Engineer: The target is the bacterial crossover junction endodeoxyribonuclease RuvC.

Target sequence: MMRVLGIDPGSETTGWGVVEGDGRRYHLIEYGTVKAPARERFSARLLKISDGLEEIIARLQPDACSIEEAFYATNVKVALKLGQVRGVALLVAERAGVEIFEYSPRLVKQTVVGYGNAEKHQVQEMVRVLLNLREVPQPHDAADALALAICYFHHAGISQKVLAAEARVKPSPSVTATRRRIPR

Starting minibinder: EEEIQRIFAKLFQSLYDDPEEVAKTLKELLSLFAKEIKNKKVSAEKKLQYRFTYYSLKIALRNVEQ

Predicted complex (target, then binder):
């Protein structure tokens, strides 16, 4: 059984969700948010996010963390803030010895919904269906974090089987692997 | 691809209204992706993406039919 923590970084609200499973099935453990009020100094908000994620990792003991890949934003100030929050999340996970996986928004949509330009609400609706829930998790930041955790189970289990089957033909998926860590 | 997106649109229109139509539409999508995964003209990279989606659709169908 693997326990995966998904993290949706946000400067005021960071979504998180924990899913547990194996190569055939998974289920919801817990989800929520770490809130850092906008009126506080940004450095104090980063500390609250760090402390909240640290508490979650210590309590729920995930084996891996899934986080959204770094992305371009048209607003430089927004992009820099999110980059700093993302950096805090990565540091906390790394310090705790949690293995880190990154997924682009397009790949999450392709995996969870079925096509890469799906709308956010479609991702959130599929999270409800895939986890067998009665309602979409609230707030939607938590649903987005759960989508990242779900993405792990689909990629880790299926990728190993597919890569093994295709090793006889062409075992060079370098473009896919580099895309996981290089944003465009 | 355009056909796949149209079937997904139908799926999302029915999610809260008609569980039997949801299950039917999921089965149509599963059939299409299973065919594309075996299609010799589809690249290995695209087949991998289709397998991720296929797995999602299988779980979704199982949950809807419970």
């Amino acid at each position: 059984m693997m326990r995966v923590l998904g993290i949706d970084p946000g400067s005021e609200t960071t979504g998180w969700g924990v899913v547990e499973g194996d190569g055939r099935r998974y289920h919801l453990i817990e989800y929520g948010t770490v809130k850092a009020p906008a009126r506080e100094r940004f450095s104090a908000r980063l500390l609250k996010i760090s402390d909240g994620l640290e508490e979650i990792i210590a309590r729920l003991q995930p084996d891996a963390c899934s986080i959204e890949e770094a992305f371009y934003a048209t607003n430089v100030k927004v992009a820099l803030k999110l980059g700093q929050v993302r950096g805090v999340a990565l540091l906390v996970a790394e310090r705790a010895g949690v293995e880190i996986f990154e997924y682009s928004p397009r790949l999450v949509k392709q995996t969870v919904v079925g096509y890469g330009n799906a709308e956010k609400h479609q991702v959130q609706e599929m999270v409800r269906v895939l986890l067998n829930l009665r309602e979409v998790p609230q707030p939607h930041d938590a649903a987005d974090a759960l989508a990242l955790a779900i993405c792990y189970f689909h990629h880790a289990g299926i990728s190993q089987k597919v890569l093994a089957a295709e090793a006889r033909v062409k075992p060079s998926p370098s473009v896919t692997a580099t895309r996981r860590r290089i944003p465009r | 691809e355009e056909e796949i997106q149209r079937i997904f649109a139908k799926l999302f229109q029915s999610l809260y209204d008609d569980p039997e139509e949801v299950a039917k539409t999921l089965k149509e999508l599963l059939s299409l992706f299973a065919k594309e995964i075996k299609n010799k003209k589809v690249s290995a990279e695209k087949k991998l993406q289709y397998r991720f989606t296929y797995y999602s659709l299988k779980i979704a169908l199982r949950n809807v039919e419970q």

Analyst: Every structure and binding outcome here is a computed prediction, not a measurement.

Engineer: Does R51K, in the binder's third helix, reduce affinity for the target?

Analyst: No, predicted affinity seems steady. Arg51 rests against the target's Ile158, which the shorter lysine only grazes. That contact appears to matter little, and the starting design remains the baseline.

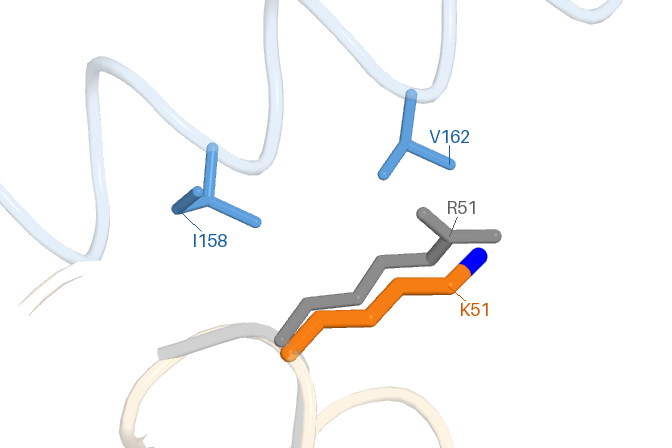
R51K beside target Ile158 and Val162, with the old side chain gray, the new one orange and target residues blue. These views use one predicted model apiece and draw its polar contacts as dashes; the text goes by what most predictions agree on, which may be fewer bonds.

Engineer: Do F33L in helix 2 and I59F in helix 3 together leave affinity intact?

Analyst: Yes, modelled affinity is about the same, so the baseline stays. Leu33 gives up a faint touch on the target's Gly114. Ile59 lies against target Tyr26 and Leu130, whereas the larger Phe59 keeps Tyr26, leaves Leu130 and reaches Gly23, Arg24 and His154. Elsewhere in the binder, Thr53 gains a hydrogen bond while Phe52 and Asn63 lose contacts, so gains and losses may cancel.

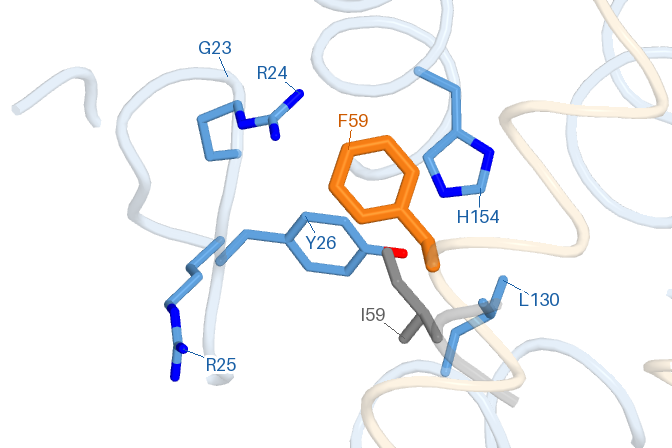
I59F among target Gly23, Arg24, Tyr26, Leu130 and His154.

Engineer: How would you characterise the impact of S56N, in helix 3, on the bound state?

Analyst: The bound state is predicted to be stabilised, and S56N joins the baseline. Ser56 hydrogen-bonds to the target's His154 and Thr111 backbone. Asparagine keeps both bonds, adds one to Tyr26 and nestles against Leu130 and His154. Its longer amide, both donor and acceptor, probably spans this site better, even though binder Phe52 leaves target Thr111 and binder Thr53 loses a bond to target Gln110.

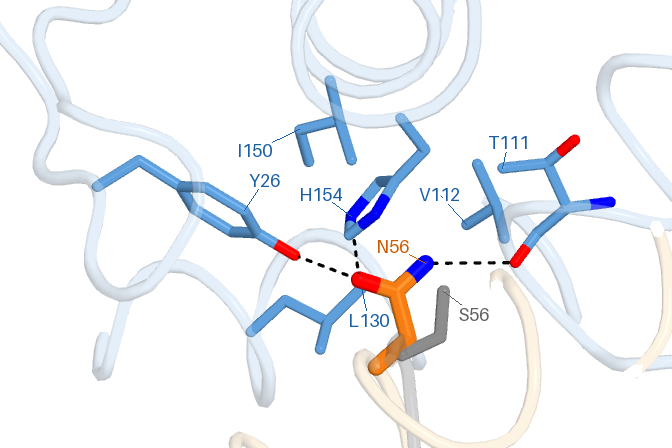
S56N with target Tyr26, Thr111, Leu130 and His154.

Engineer: With N56H and A60V, both in helix 3, is the binder worse than the baseline?

Analyst: Yes, it is predicted to bind far worse, and no reliable bound arrangement emerges. A rigid histidine ring may not reproduce Asn56's hydrogen bonds, or valine may crowd the spot where Ala60 skims the target's Met126, Val129 and Leu130. The two effects cannot be separated.

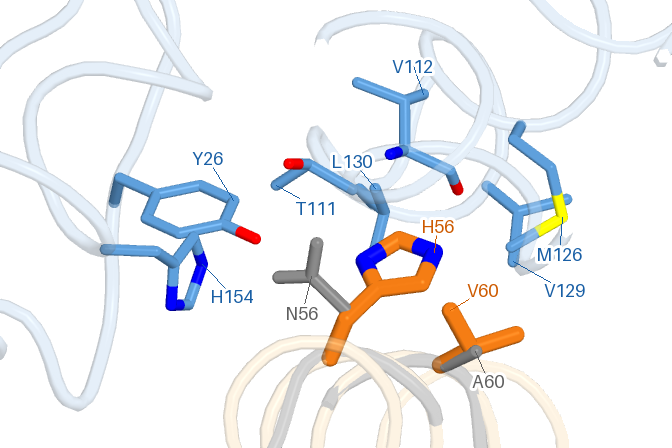
N56H and A60V laid onto the baseline's pose, near target Tyr26, Thr111, Val129, Leu130 and His154.

Engineer: Compared with the baseline, does Q5M in helix 1 improve binding?

Analyst: No, predicted binding declines. Glutamine and methionine both lean on the target's Tyr115. The edit removes a polar amide, but the contacts do not explain the loss.

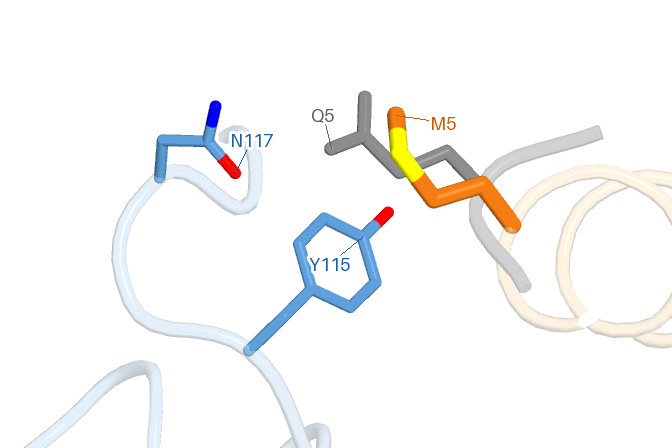
Q5M beside target Tyr115 and Asn117.

Engineer: Does F12H, also in helix 1, reduce affinity?

Analyst: Yes, computed affinity seems to decrease. Phe12 sits against the target's Val113, Gln122, Glu125 and Met126. Histidine loses Val113 but hydrogen-bonds to Glu125, and binder Gln49 gains a bond to target Gln110. The new bonds apparently cannot replace a nonpolar ring covering this patch.

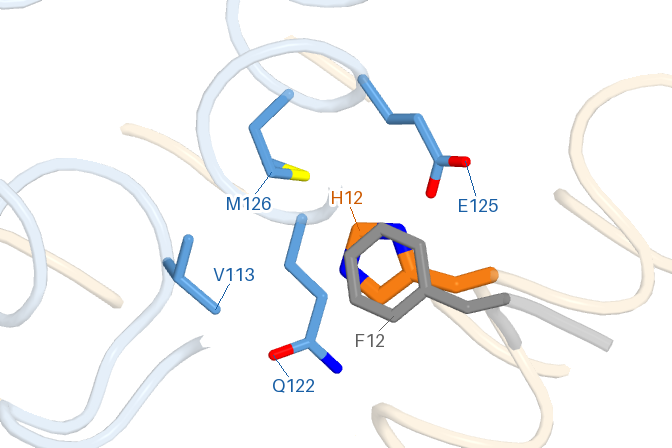
F12H with target Val113, Gln122, Glu125 and Met126.

Engineer: Does F12T leave affinity intact?

Analyst: No, predicted affinity drops sharply, and the binder cannot be placed on the target with confidence. Threonine is small, branched and polar, so it probably leaves bare much of the surface that Phe12 covers between target Val113 and Met126.

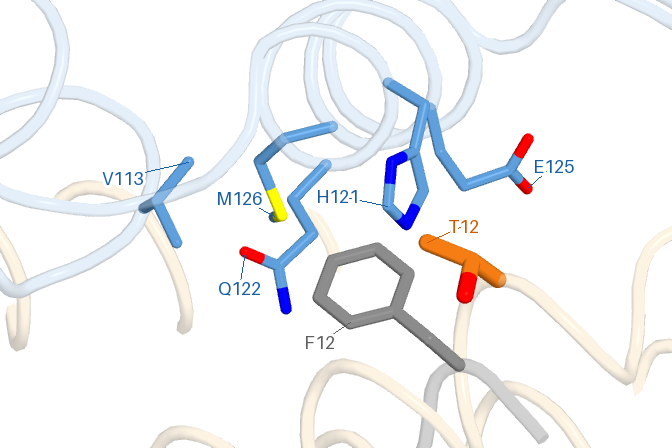
F12T with target Val113, Gln122, Glu125 and Met126.

Engineer: What does Y16R, in the loop after helix 1, do to the bound state?

Analyst: The modelled bound state is stabilised, so Y16R is carried forward with S56N. Tyr16 hydrogen-bonds to the target's Glu125 and lies against it and Arg128. Arginine holds no lasting contact, and binder Asn56 loses its packing against target His154, so the contacts do not account for the gain. Longer-range attraction to acidic residues such as Glu125 is one possibility.

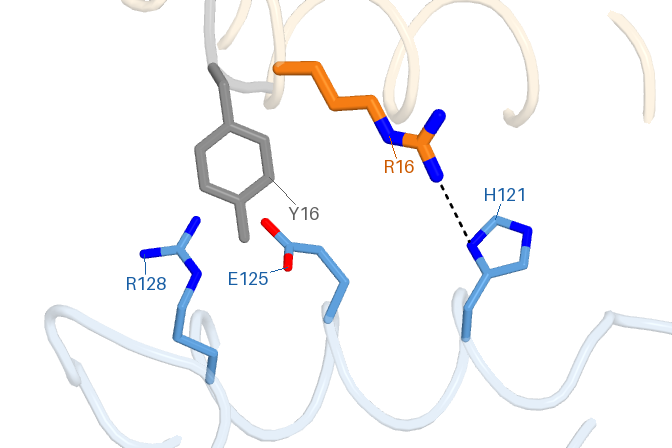
Y16R near target His121, Glu125 and Arg128.

Engineer: Is the variant with A60L and V64L, late in helix 3, a worse binder than the baseline?

Analyst: Yes, it is expected to bind worse. Ala60 only brushes the target's Val129 and Leu130, while Leu60 presses on Val129. Leu64 loses valine's light touch on that same residue. Position 60 may have little spare room, which would also fit the variant containing A60V, but neither variant isolates it.

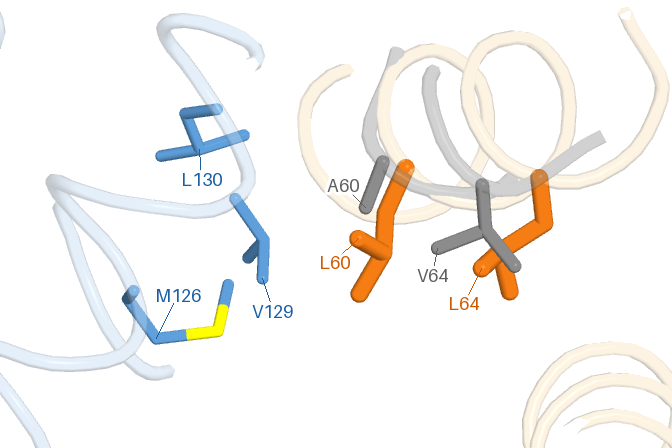
A60L and V64L near target Met126, Val129 and Leu130.

Engineer: Does N63Y, near the end of helix 3, improve on the baseline?

Analyst: No, computed binding declines. Asn63 hydrogen-bonds to the target backbone at Val129 and Leu130 and rests on Asn132. Tyrosine keeps only the Asn132 contact, probably because its bulky ring cannot put a polar group where the compact amide sits.

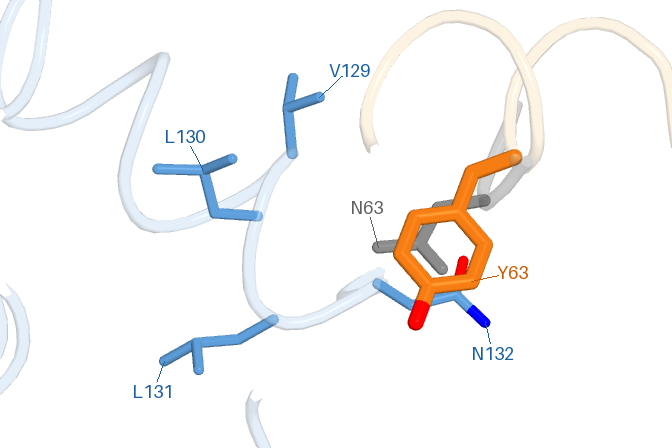
N63Y with target Val129, Leu130, Leu131 and Asn132.

Engineer: Do F8W and F12L together, in helix 1, reduce affinity?

Analyst: Yes, predicted affinity seems to fall steeply. Phe8 covers the target's Val113, Gly114 and Tyr115, and tryptophan loses Gly114. Of Phe12's partners, leucine retains only Gln122. Binder Gln5 also loses a hydrogen bond it makes to target Asn117 in this baseline, though binder Asn56 regains packing on target His154. Both sites seem shaped for a flat phenyl ring, but each edit's share is unknown.

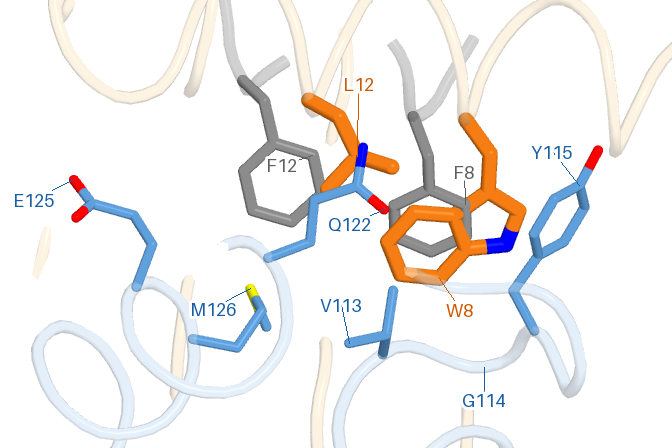
F8W and F12L with target Val113, Gly114, Tyr115, Gln122, Glu125 and Met126.

Engineer: Do Q5R in helix 1 and T53N in helix 3 leave affinity where it is?

Analyst: No, predicted affinity actually increases greatly, and both edits enter the baseline. Arg5 stays on the target's Tyr115 but lacks glutamine's bond to Asn117. In the outgoing baseline, Thr53 merely grazes target Gln110, Val113 and Gly114, whereas Asn53 hydrogen-bonds to the Gln110 side chain and the backbone of Gln110 and Thr111. Binder Asn56 also settles back against target His154, and binder Arg62 bonds to the target's Arg24 backbone. Asn53's network is a plausible cause, but the gain belongs to the pair.

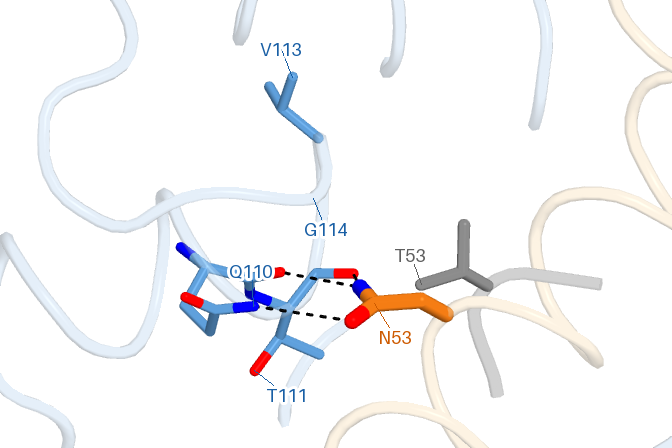
T53N with target Gln110, Thr111, Val113 and Gly114.

Engineer: How does N53H affect the bound state?

Analyst: It is predicted to be strongly destabilised, with no trustworthy pose from which to read contacts. Histidine can form hydrogen bonds, but its ring is probably too large, or wrongly angled, to copy asparagine's bonds to target Gln110 and Thr111.

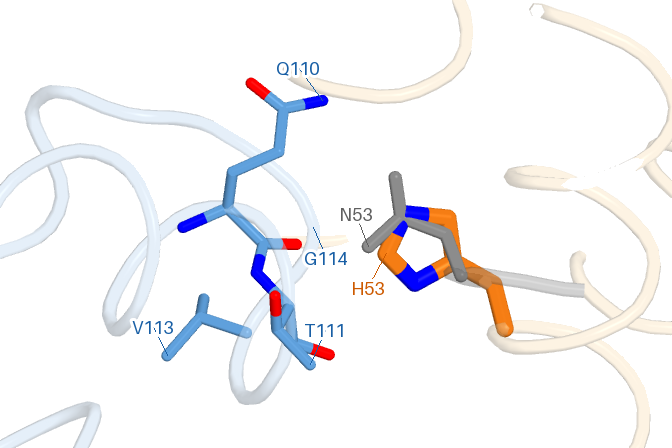
N53H with target Gln110, Thr111, Val113 and Gly114.

Engineer: Is the binder worse than the baseline after Q49M and F52H, in helix 3?

Analyst: Yes, modelled binding is worse. Met49 keeps the target's Gln110 and reaches His155, but forfeits glutamine's hydrogen bond to Thr111. His52, like Phe52, lies against target His154 and His155, and adds a bond to the His154 backbone. Binder Gln66 gains a bond to target Asn132, while binder Tyr55 leaves target Leu163, and binder Arg62 loses both its bond to target Arg24 and its proximity to the like-charged Arg25. With so much shifting, no single cause stands out.

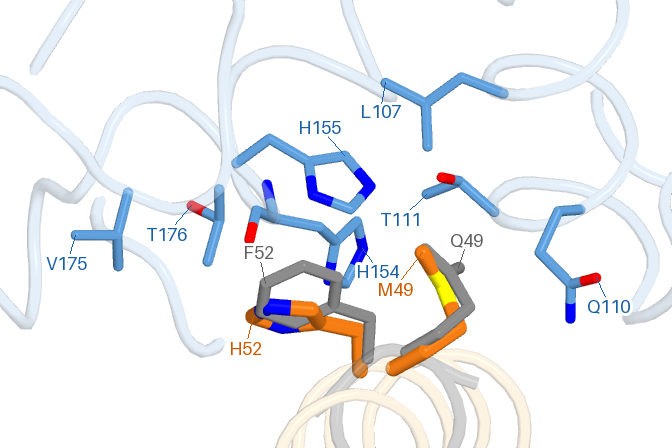
Q49M and F52H near target Gln110, Thr111, His154 and His155.

Engineer: Against the baseline, does K10Q in helix 1 improve binding?

Analyst: No, predicted binding declines. Neither lysine nor glutamine keeps a contact with the target, so the interface offers no explanation. The lost positive charge might matter indirectly.

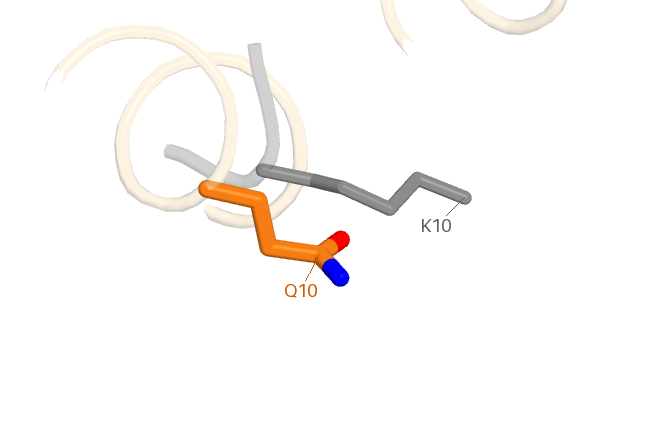
K10Q, with no target residue close enough to draw.

Engineer: Does R16L, in the binder's loop, reduce affinity?

Analyst: Yes, computed affinity seems to decrease. In this baseline, Arg16 just brushes the target's Glu125, Glu135 and Val136, and leucine has no persistent contact. Arginine outdoing both tyrosine and leucine fits a loose attraction to those glutamates, though that remains an inference.

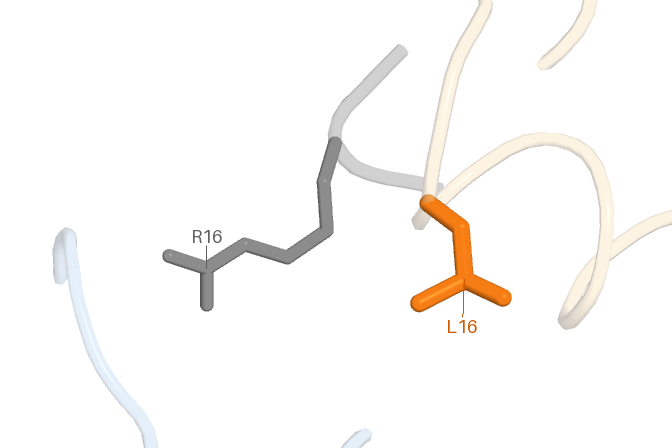
R16L with the old binder laid onto the new pose, and no target residue close enough to draw.

Engineer: Which design is best overall?

Analyst: The one carrying Q5R, Y16R, T53N and S56N. It has a confidently modelled interface and is predicted to bind far better than the start.

Final sequence: EEEIRRIFAKLFQSLRDDPEEVAKTLKELLSLFAKEIKNKKVSAEKKLQYRFNYYNLKIALRNVEQ

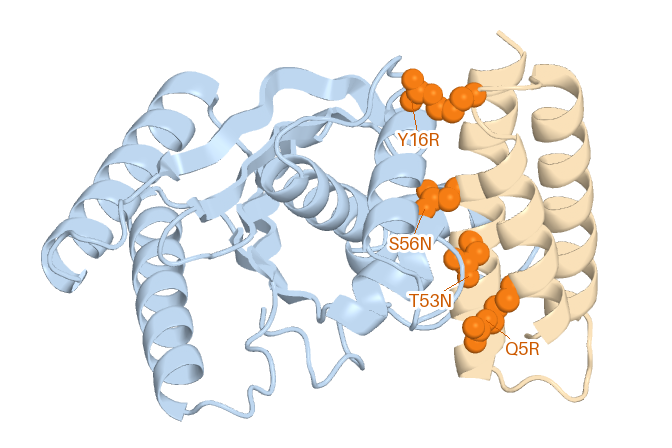
The final complex, with the target pale blue, the binder pale orange and side chains that differ from the start as orange spheres.

Engineer: What does this target want from a binder?

Analyst: On binder helix 1, the predictions favor phenylalanine at 8 and 12, covering the target's Val113 to Tyr115 stretch and the helix bearing Gln122, Glu125 and Met126. On helix 3, they favor compact amides that reach the target backbone: Asn53 to Gln110 and Thr111, Asn56 to Thr111 as well as the Tyr26 and His154 side chains, and Asn63 to Val129 and Leu130. The binder's Gln49, Phe52, Tyr55 and Ile59 pack around these.

They also favor positive charge at binder positions 10 and 16, despite little direct contact, while Arg5 is supported only alongside Asn53. They disfavor smaller or polar replacements for Phe12, rings in place of the asparagines, methionine at 5 and possibly extra bulk at 60, although the evidence against His56 and a larger residue 60 comes only from paired edits.